The target is peptidoglycan-associated lipoprotein from Betaproteobacteria.

Target sequence: MLDPFNPQSILAKQRSVYFDFNSFTVSEQYRGLVETHGKYLASTPQQRVVIEGNTDARGGSEYNLALGQRRAEAVRRMLTLLGVSDTQVETISLGKEKPKALGNTDADYAENRRADFNYKR

Starting antibody Fv, numbered sequentially along each chain: VH: QVQLVQSGAEVKKPGSSVKVSCKASGYSFSSDPIHWVRQAPGQGLEWMGEIVHFYGAADYNQRFKGRVTITADESTSTAYMELSSLRSEDTAVYYCARDNVRNPGVFDIWGQGTLVTVSS VL: DIVMTQTPLSLSVTPGQPASISCRSSQSLLFFYGLYLLHWYLQKPGQSPQLLIYENSNRASGVPDRFSGSGSGTDFTLKISRVEAEDVGVYYCMQGLEHPLTFGQGTKLEIK

In silico complex, binder last:
């Protein structure tokens, strides 16, 4: 049983898609992840999710807010193509303000270029 | 009815700045990004940048980043594009356009255009 | 940047005859599940551009069914099954996949 609130569920374990630098295109390797979330959401019309777009620390705050928003919108559009209702999905941008990784290595930056599925009870 | 109404034509001298307004009506201004596109006489369309006025966040075409500033005022439902250090090659019609979040990247409503003429 | 190339750049058509405009992108415009972020705009003389076709094959509200879009990958086509006088203007394709958003050079359609 898929359950985003069960830590052992795939929906809880795989809840982030990652992006290349300056990109808001979801790469092929994450399309299955989005499909799994989309099928769950489409089968559970009362379940809501917030898609949170994030960037690494490079560039200005205004640019990163815009990029984060575009990342979240890309994931939302994929979900609606999978049959998820617009009313189930909210998008927000966190820009660079909520980093997952705090260092300045390329790997840290890659970890922060993401969109997260944040399910709401 | 949904529409974008732009400020009137301007004649400017080289080295000065211009600020074009784009007033939205008939929809929730804070929900859809506004883009700016220009068209030089006899030329094609060139994307300048966008503002996601929900957060005041902007992204610019690198070709214009140093000279263009895009802003919005939610209380008046108005977006602005300011282009500084004007040159004669900046003579163009400047359009604003709405990006519909349901179909991202699609410009479904356009302003009427604002002619900016830069001459000595 | 994704380069968009239109052919032909100019087209002269007898009223009632079909017209076809090609748009090629320097990389695939596939978004997801066969959806391509390729859009067509028409700029009639003296007017702003107006949305004609979005996401490759969807007609915008109020666009006659004589207009259709098709294609995949990097190759896209706008077709007008029977050209009318009101169709004159410049047609632009645009990619919506990556910033900077980029347009084709335009195709001017005229009536013979």
């Amino acid at each position: 049983m898929l359950d985003p609130f069960n830590p052992q569920s795939i929906l809880a374990k795989q809840r982030s898609v990652y992006f290349d630098f300056n990109s808001f295109t979801v790469s092929e390797q994450y399309r299955g992840l989005v499909e799994t979330h989309g099928k769950y959401l489409a089968s559970t019309p009362q379940q809501r999710v917030v898609i949170e777009g994030n960037t690494d620390a490079r560039g200005g705050s205004e640019y990163n807010l815009a990029l984060g928003q575009r990342r979240a919108e890309a994931v939302r559009r994929m979900l609606t193509l999978l049959g998820v209702s617009d009313t189930q999905v909210e998008t927000i941008s966190l820009g660079k303000e909520k980093p997952k990784a705090l260092g300045n290595t390329d790997a840290d930056y890659a970890e922060n270029r993401r969109a997260d599925f944040n399910y709401k009870r | 009815q949904v529409q974008l109404v732009q400020s009137g034509a301007e004649v400017k001298k080289p080295g000065s700045s211009v600020k074009v307004s784009c007033k939205a009506s008939g929809y929730s201004f804070s929900s859809d990004p506004i883009h700016w596109v220009r068209q030089a006489p006899g030329q094609g369309l060139e994307w300048m940048g966008e503002i996601v006025h929900f957060y005041g966040a902007a992204d610019y075409n690198q070709r214009f980043k140093g000279r263009v500033t895009i802003t919005a005022d939610e209380s008046t439902s108005t977006a602005y594009m300011e282009l500084s250090s004007l040159r004669s090659e900046d003579t163009a019609v400047y359009y604003c356009a709405r990006d519909n979040v349901r179909n991202p990247g699609v410009f479904d409503i356009w302003g009427q255009g604002t002619l900016v003429t830069v001459s000595s | 940047d994704i380069v968009m190339t239109q052919t032909p750049l100019s087209l002269s058509v007898t009223p009632g005859q079909p017209a076809s405009i090609s748009c090629r992108s320097s990389q695939s415009l596939l978004f997801f599940y066969g959806l391509y972020l390729l859009h067509w705009y028409l700029q009639k003389p003296g007017q702003s551009p107006q949305l004609l076709i979005y996401e490759n094959s969807n007609r915008a509200s109020g666009v006659p069914d004589r207009f259709s879009g098709s294609g995949s990958g990097t190759d896209f086509t706008l077709k007008i099954s029977r050209v009318e006088a009101e169709d004159v203007g410049v047609y632009y394709c645009m990619q919506g996949l990556e910033h900077p958003l980029t347009f084709g050079q335009g195709t001017k359609l005229e009536i013979k």

All structures and binding outcomes here are computational predictions rather than measurements.

## Variant 1: heavy-chain G56V + A58H

Heavy-chain G56V + A58H made for a worse predicted binder than the starting design. In CDR-H2, G56 had grazed target E62, while A58 had packed against it and formed a backbone hydrogen bond to it. The variant could not be placed confidently on the target. The loop may lack room for larger side chains, though either substitution could have been responsible.

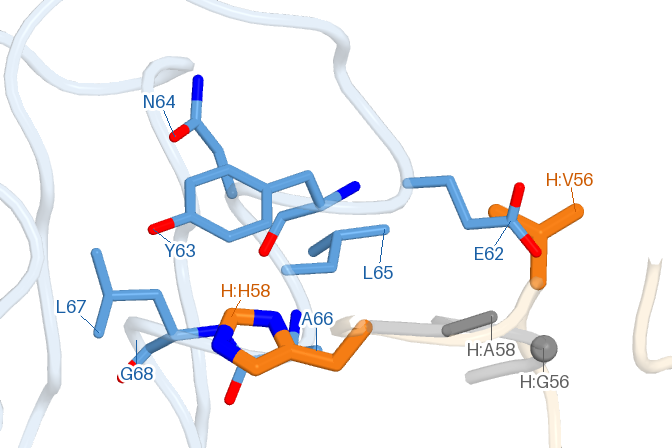
Heavy-chain G56V + A58H laid onto the earlier pose beside target E62, L65 and A66, with old side chains gray, new ones orange and target residues blue. Here and below, any dashes link polar atoms that lie close in one sampled model; the text goes by what most predictions agree on, which may be fewer bonds.

## Variant 2: heavy-chain R102Y + light-chain E55D

According to the prediction, heavy-chain R102Y + light-chain E55D bound worse than the current lead, still the starting design. Heavy-chain R102 had formed a salt bridge with target D86 and a backbone hydrogen bond to target R77, which also paired with light-chain E55. Tyrosine removes a charge and aspartate shortens the acid's reach, but no reliable pose emerged to show what mattered.

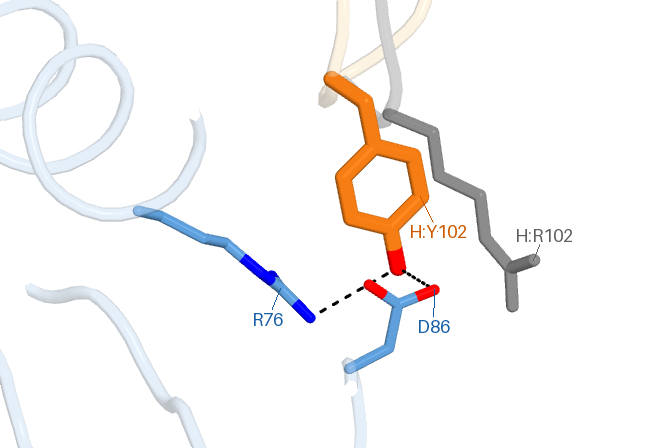
Heavy-chain R102Y with target R76 and D86.

## Variant 3: heavy-chain A58K

The sequence containing heavy-chain A58K was predicted to bind more loosely than the current lead. This substitution alone left the binding geometry uncertain. A lysine beside acidic target E62 looks attractive, but alanine had hydrogen-bonded through its backbone, and a long side chain may disturb that close approach.

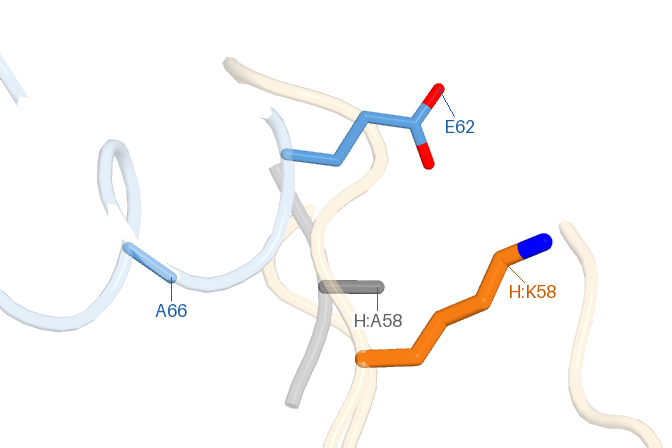
Heavy-chain A58K with target E62 and A66.

## Variant 4: heavy-chain A58E + light-chain L97T

Heavy-chain A58E + light-chain L97T made for a poorer binder in the model. Light-chain L97, in CDR-L3, had only brushed target F24 and T25, and the new contacts could not be established. Glutamate could repel target E62, although the loss with lysine suggests that size at heavy-chain 58 matters more than charge.

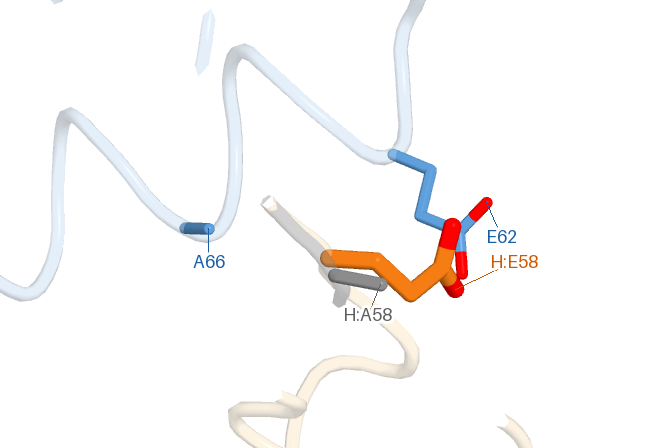
Heavy-chain A58E laid onto the earlier pose, with target E62 and A66.

## Variant 5: heavy-chain R102P + G105I

The prediction had heavy-chain R102P + G105I binding better, and it became the current lead. In CDR-H3, proline gave up arginine's bonds to target D86 and R77, keeping just a faint contact with R77. Isoleucine packed against target F24 and R70, where glycine had scarcely reached R70. Added packing, perhaps with a stiffer loop, plausibly outweighed the lost polar contacts.

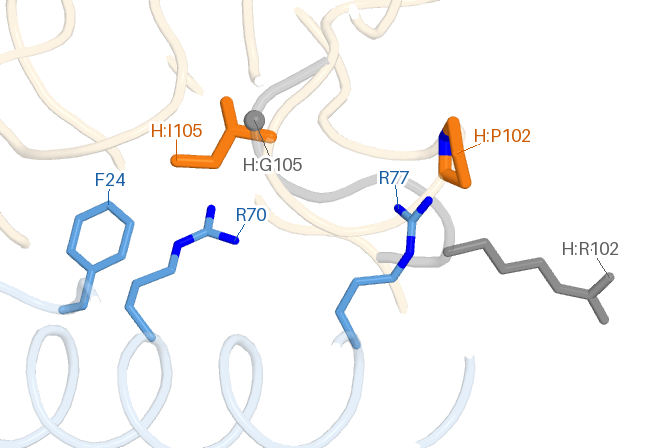
Heavy-chain R102P + G105I with target F24, R70 and R77, the old binder laid onto the new pose.

## Variant 6: light-chain F32K + E55D

With light-chain F32K + E55D, predicted binding was far looser than the current lead's. F32, in CDR-L1, had rested against target R31, M78, L81 and L82, a largely hydrophobic patch whose arginine makes it still less inviting for lysine. Shortening E55, in CDR-L2, may also have strained its salt bridge to target R77. Without a dependable pose, both explanations remained inferences.

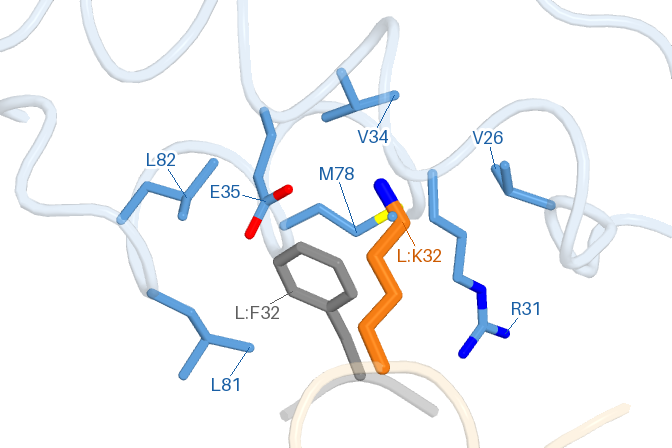
Light-chain F32K laid onto the earlier pose, with target R31, M78, L81 and L82.

## Variant 7: light-chain E98Y

Light-chain E98Y made for a much worse predicted binder. This CDR-L3 glutamate had only skimmed target F24, and the variant yielded no trustworthy complex. So slight an original contact does not explain so large a loss.

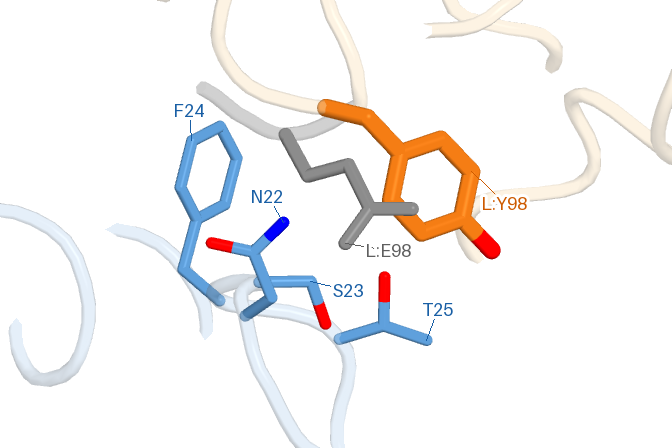
Light-chain E98Y with target N22, S23, F24 and T25.

## Variant 8: heavy-chain N103Y + light-chain E98Q

According to the model, heavy-chain N103Y + light-chain E98Q bound about as well as the current lead, which was kept. The CDR-H3 tyrosine packed against target R77, which asparagine had merely grazed, and heavy-chain A58 regained its backbone hydrogen bond to target E62, all without a net benefit. Light-chain Q98 kept the glancing contact with target F24, suggesting that this position can do without its charge.

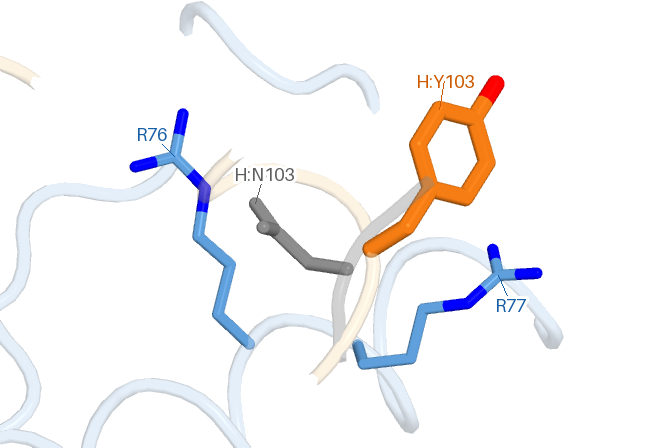
Heavy-chain N103Y with target R76 and R77.

## Variant 9: heavy-chain A58M + N103D

The sequence carrying heavy-chain A58M + N103D was computed to bind far more loosely. In the current lead, A58 had lightly touched target E62, Y63 and A66, and N103 had brushed target R77. The variant had no clear binding orientation. Crowding at position 58 would fit the earlier results, but the aspartate's share could not be separated.

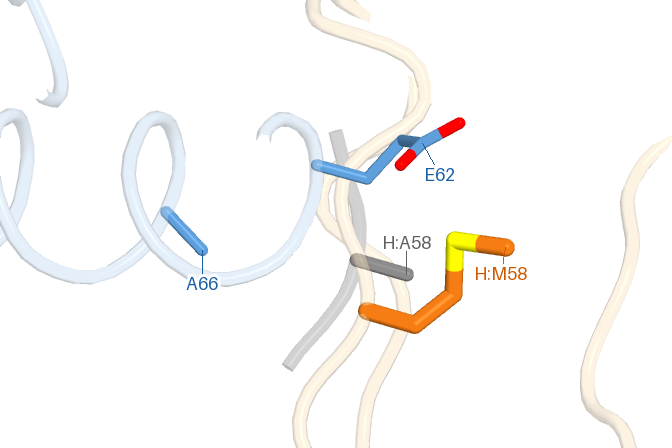
Heavy-chain A58M with target E62 and A66.

## Variant 10: light-chain F31L + G96K

Light-chain F31L + G96K gave a much weaker predicted binder. F31 had packed against target A74, R77, M78 and L81, with a backbone hydrogen bond to target R31, whereas G96 had made no consistent contact. No convincing pose remained. Leucine may cover that helical surface less well than a flat ring, or lysine may not fit in place of the CDR-L3 glycine.

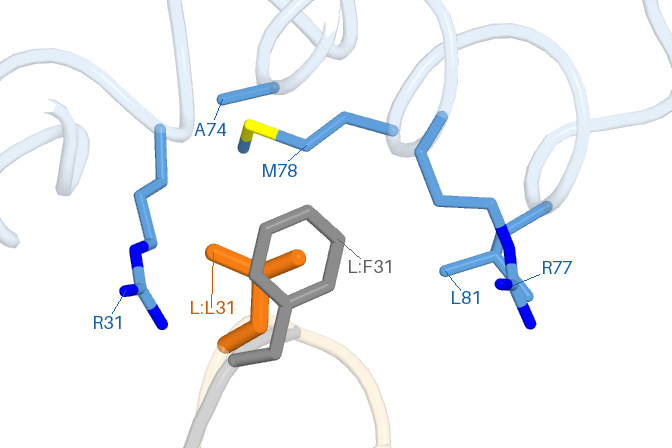
Light-chain F31L laid onto the earlier pose, with target R31, A74, R77, M78 and L81.

## Variant 11: light-chain Y33F + E98Y

In the prediction, light-chain Y33F + E98Y bound far worse than the current lead. Y33 had lain against target E35 and L82, and E98 had grazed target F24, but their replacements could not be located reliably. Since E98Y alone had caused a large drop, this said little about whether Y33 needs its hydroxyl.

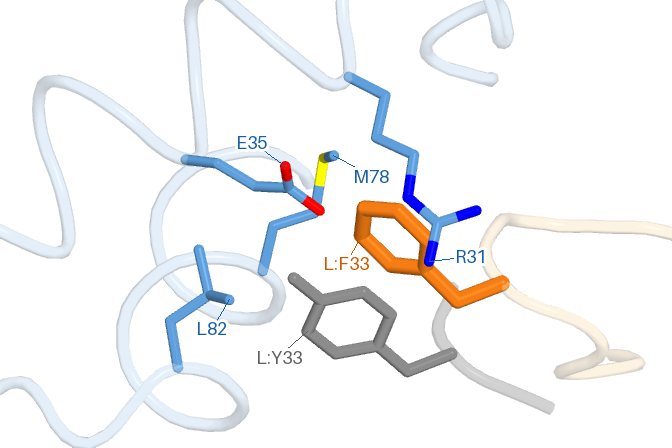
Light-chain Y33F with target R31, E35, M78 and L82.

## Variant 12: heavy-chain V52F + light-chain H99L

The sequence containing heavy-chain V52F + light-chain H99L was predicted to bind more tightly and became the current lead. The CDR-H2 phenylalanine kept valine's packing against target A66 and Q69 and extended it to R70, a suitable partner for an aromatic ring. The CDR-L3 leucine made less contact with target F24 than histidine had. The contacts point toward V52F, though neither substitution was tested alone.

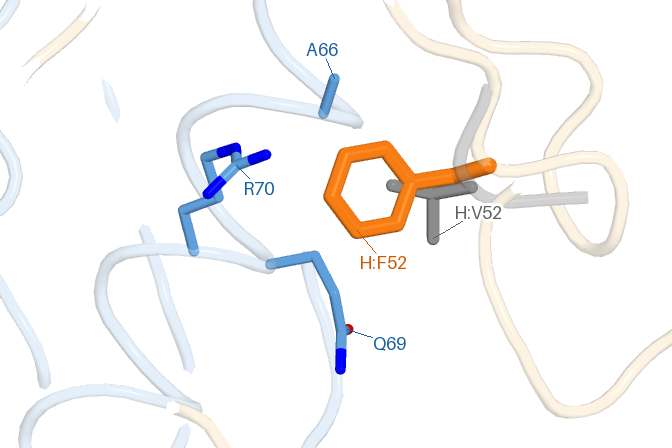
Heavy-chain V52F with target A66, Q69 and R70.

## Variant 13: light-chain L30Y

Light-chain L30Y made for a far better predicted binder and was carried forward. Leucine had made no lasting contact, whereas tyrosine packed against target R31, probably helped by the attraction between aromatic rings and arginine. Its CDR-L1 neighbors adjusted too: F32 picked up target E35, while Y33 gained target L81 and lost its packing and hydrogen bond with E35.

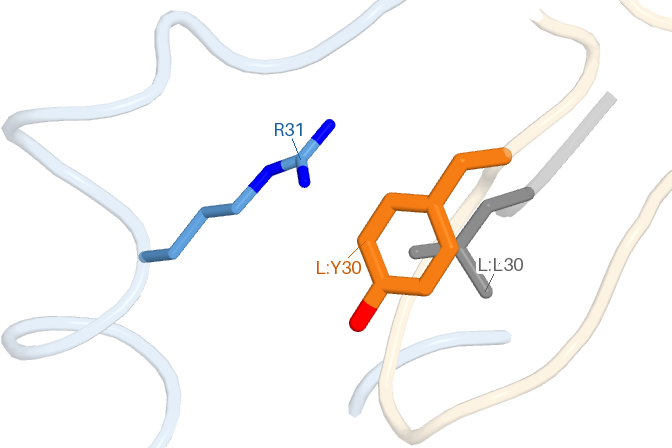
Light-chain L30Y with target R31.

## Variant 14: heavy-chain P33A + D99E

According to the prediction, heavy-chain P33A + D99E bound better than the current lead and replaced it. Position 33, in CDR-H1, still only brushed target R70. E99 preserved the salt bridge to R70 despite lying near the like charge of target E73, and heavy-chain V101 gained a backbone hydrogen bond to target R76. Together, the substitutions may have let CDR-H3 settle more favorably.

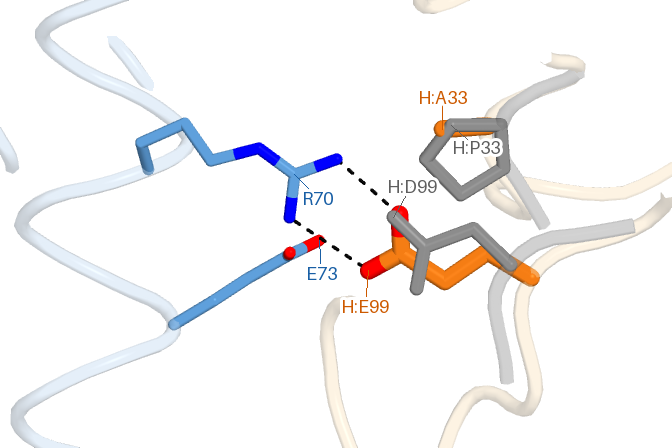
Heavy-chain P33A + D99E with target R70 and E73.

## Variant 15: heavy-chain V101L + P104L

With heavy-chain V101L + P104L, modelled binding was about as tight as before, so the current lead stayed. L104 extended proline's packing from target R77 to E73 and A74, and heavy-chain P102 reached target D86. However, position 101 traded its backbone hydrogen bond to target R76 for packing, and heavy-chain H35 lost its hydrogen bond to target R70. The gains and losses may have cancelled.

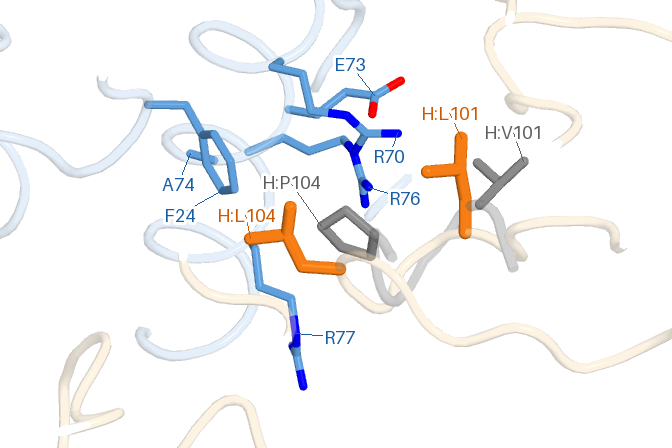
Heavy-chain V101L + P104L with target R70, E73, A74, R76 and R77.

## Variant 16: heavy-chain F54K + N103K

Heavy-chain F54K + N103K left predicted binding essentially unchanged and was not adopted. K54 hydrogen-bonded to the backbone of target T91, where phenylalanine had lacked a stable contact, and position 103 still just skimmed target R77. Heavy-chain V101 lost its backbone hydrogen bond to target R76, possibly offsetting the new bond.

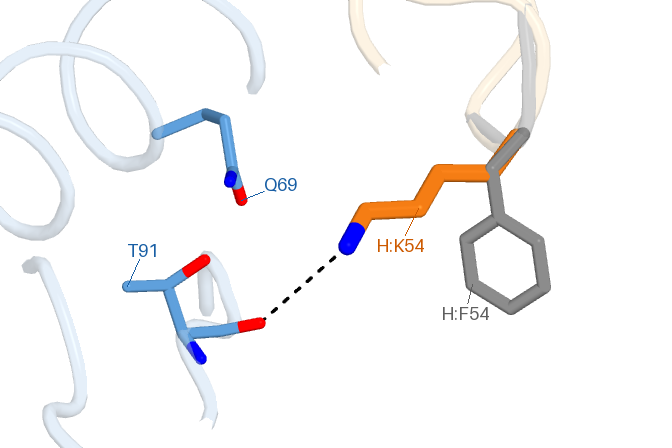
Heavy-chain F54K with target Q69 and T91.

## The final design

Variant 14 was the best overall, with a confidently modelled interface and far better predicted binding than the start. It carried heavy-chain P33A + V52F + D99E + R102P + G105I and light-chain L30Y + H99L.

Final sequence: VH: QVQLVQSGAEVKKPGSSVKVSCKASGYSFSSDAIHWVRQAPGQGLEWMGEIFHFYGAADYNQRFKGRVTITADESTSTAYMELSSLRSEDTAVYYCARENVPNPIVFDIWGQGTLVTVSS VL: DIVMTQTPLSLSVTPGQPASISCRSSQSLYFFYGLYLLHWYLQKPGQSPQLLIYENSNRASGVPDRFSGSGSGTDFTLKISRVEAEDVGVYYCMQGLELPLTFGQGTKLEIK

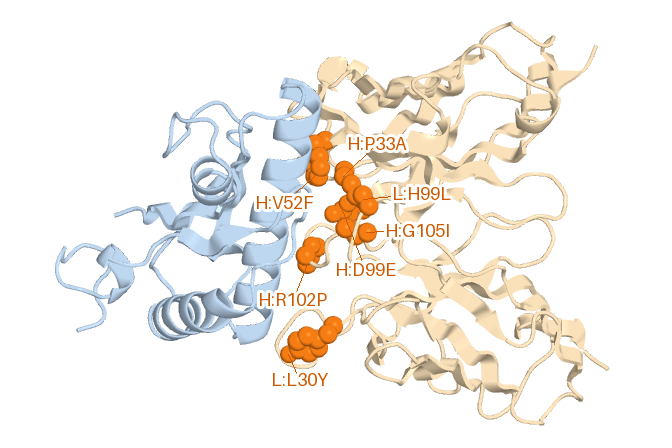
The final complex, with the target pale blue, the binder pale orange and side chains that differ from the start as orange spheres.

## What this target wants

The predictions favor surrounding target R70 with both polar and hydrophobic partners. Heavy-chain E50 and E99 supplied salt bridges, H35 a hydrogen bond, and F52 and I105 the packing. Nearby, heavy-chain Y55 hydrogen-bonded to target Q69 and S93, while the small heavy-chain A57 and A58 sat close to target E62.

On the light chain, they favor an aromatic CDR-L1: tyrosine at 30, the clearest single gain, with F31, F32 and Y33 covering the patch around target M78, L81 and L82. Light-chain E55 provided an acidic partner for target R77.

They argue against larger residues at heavy-chain 58 and tyrosine at light-chain 98. Light-chain F31L, F32K and E55D also look risky, though each was tried only alongside another substitution. Extra contacts from heavy-chain 54, 103 and 104 brought no predicted advantage in the combinations tried.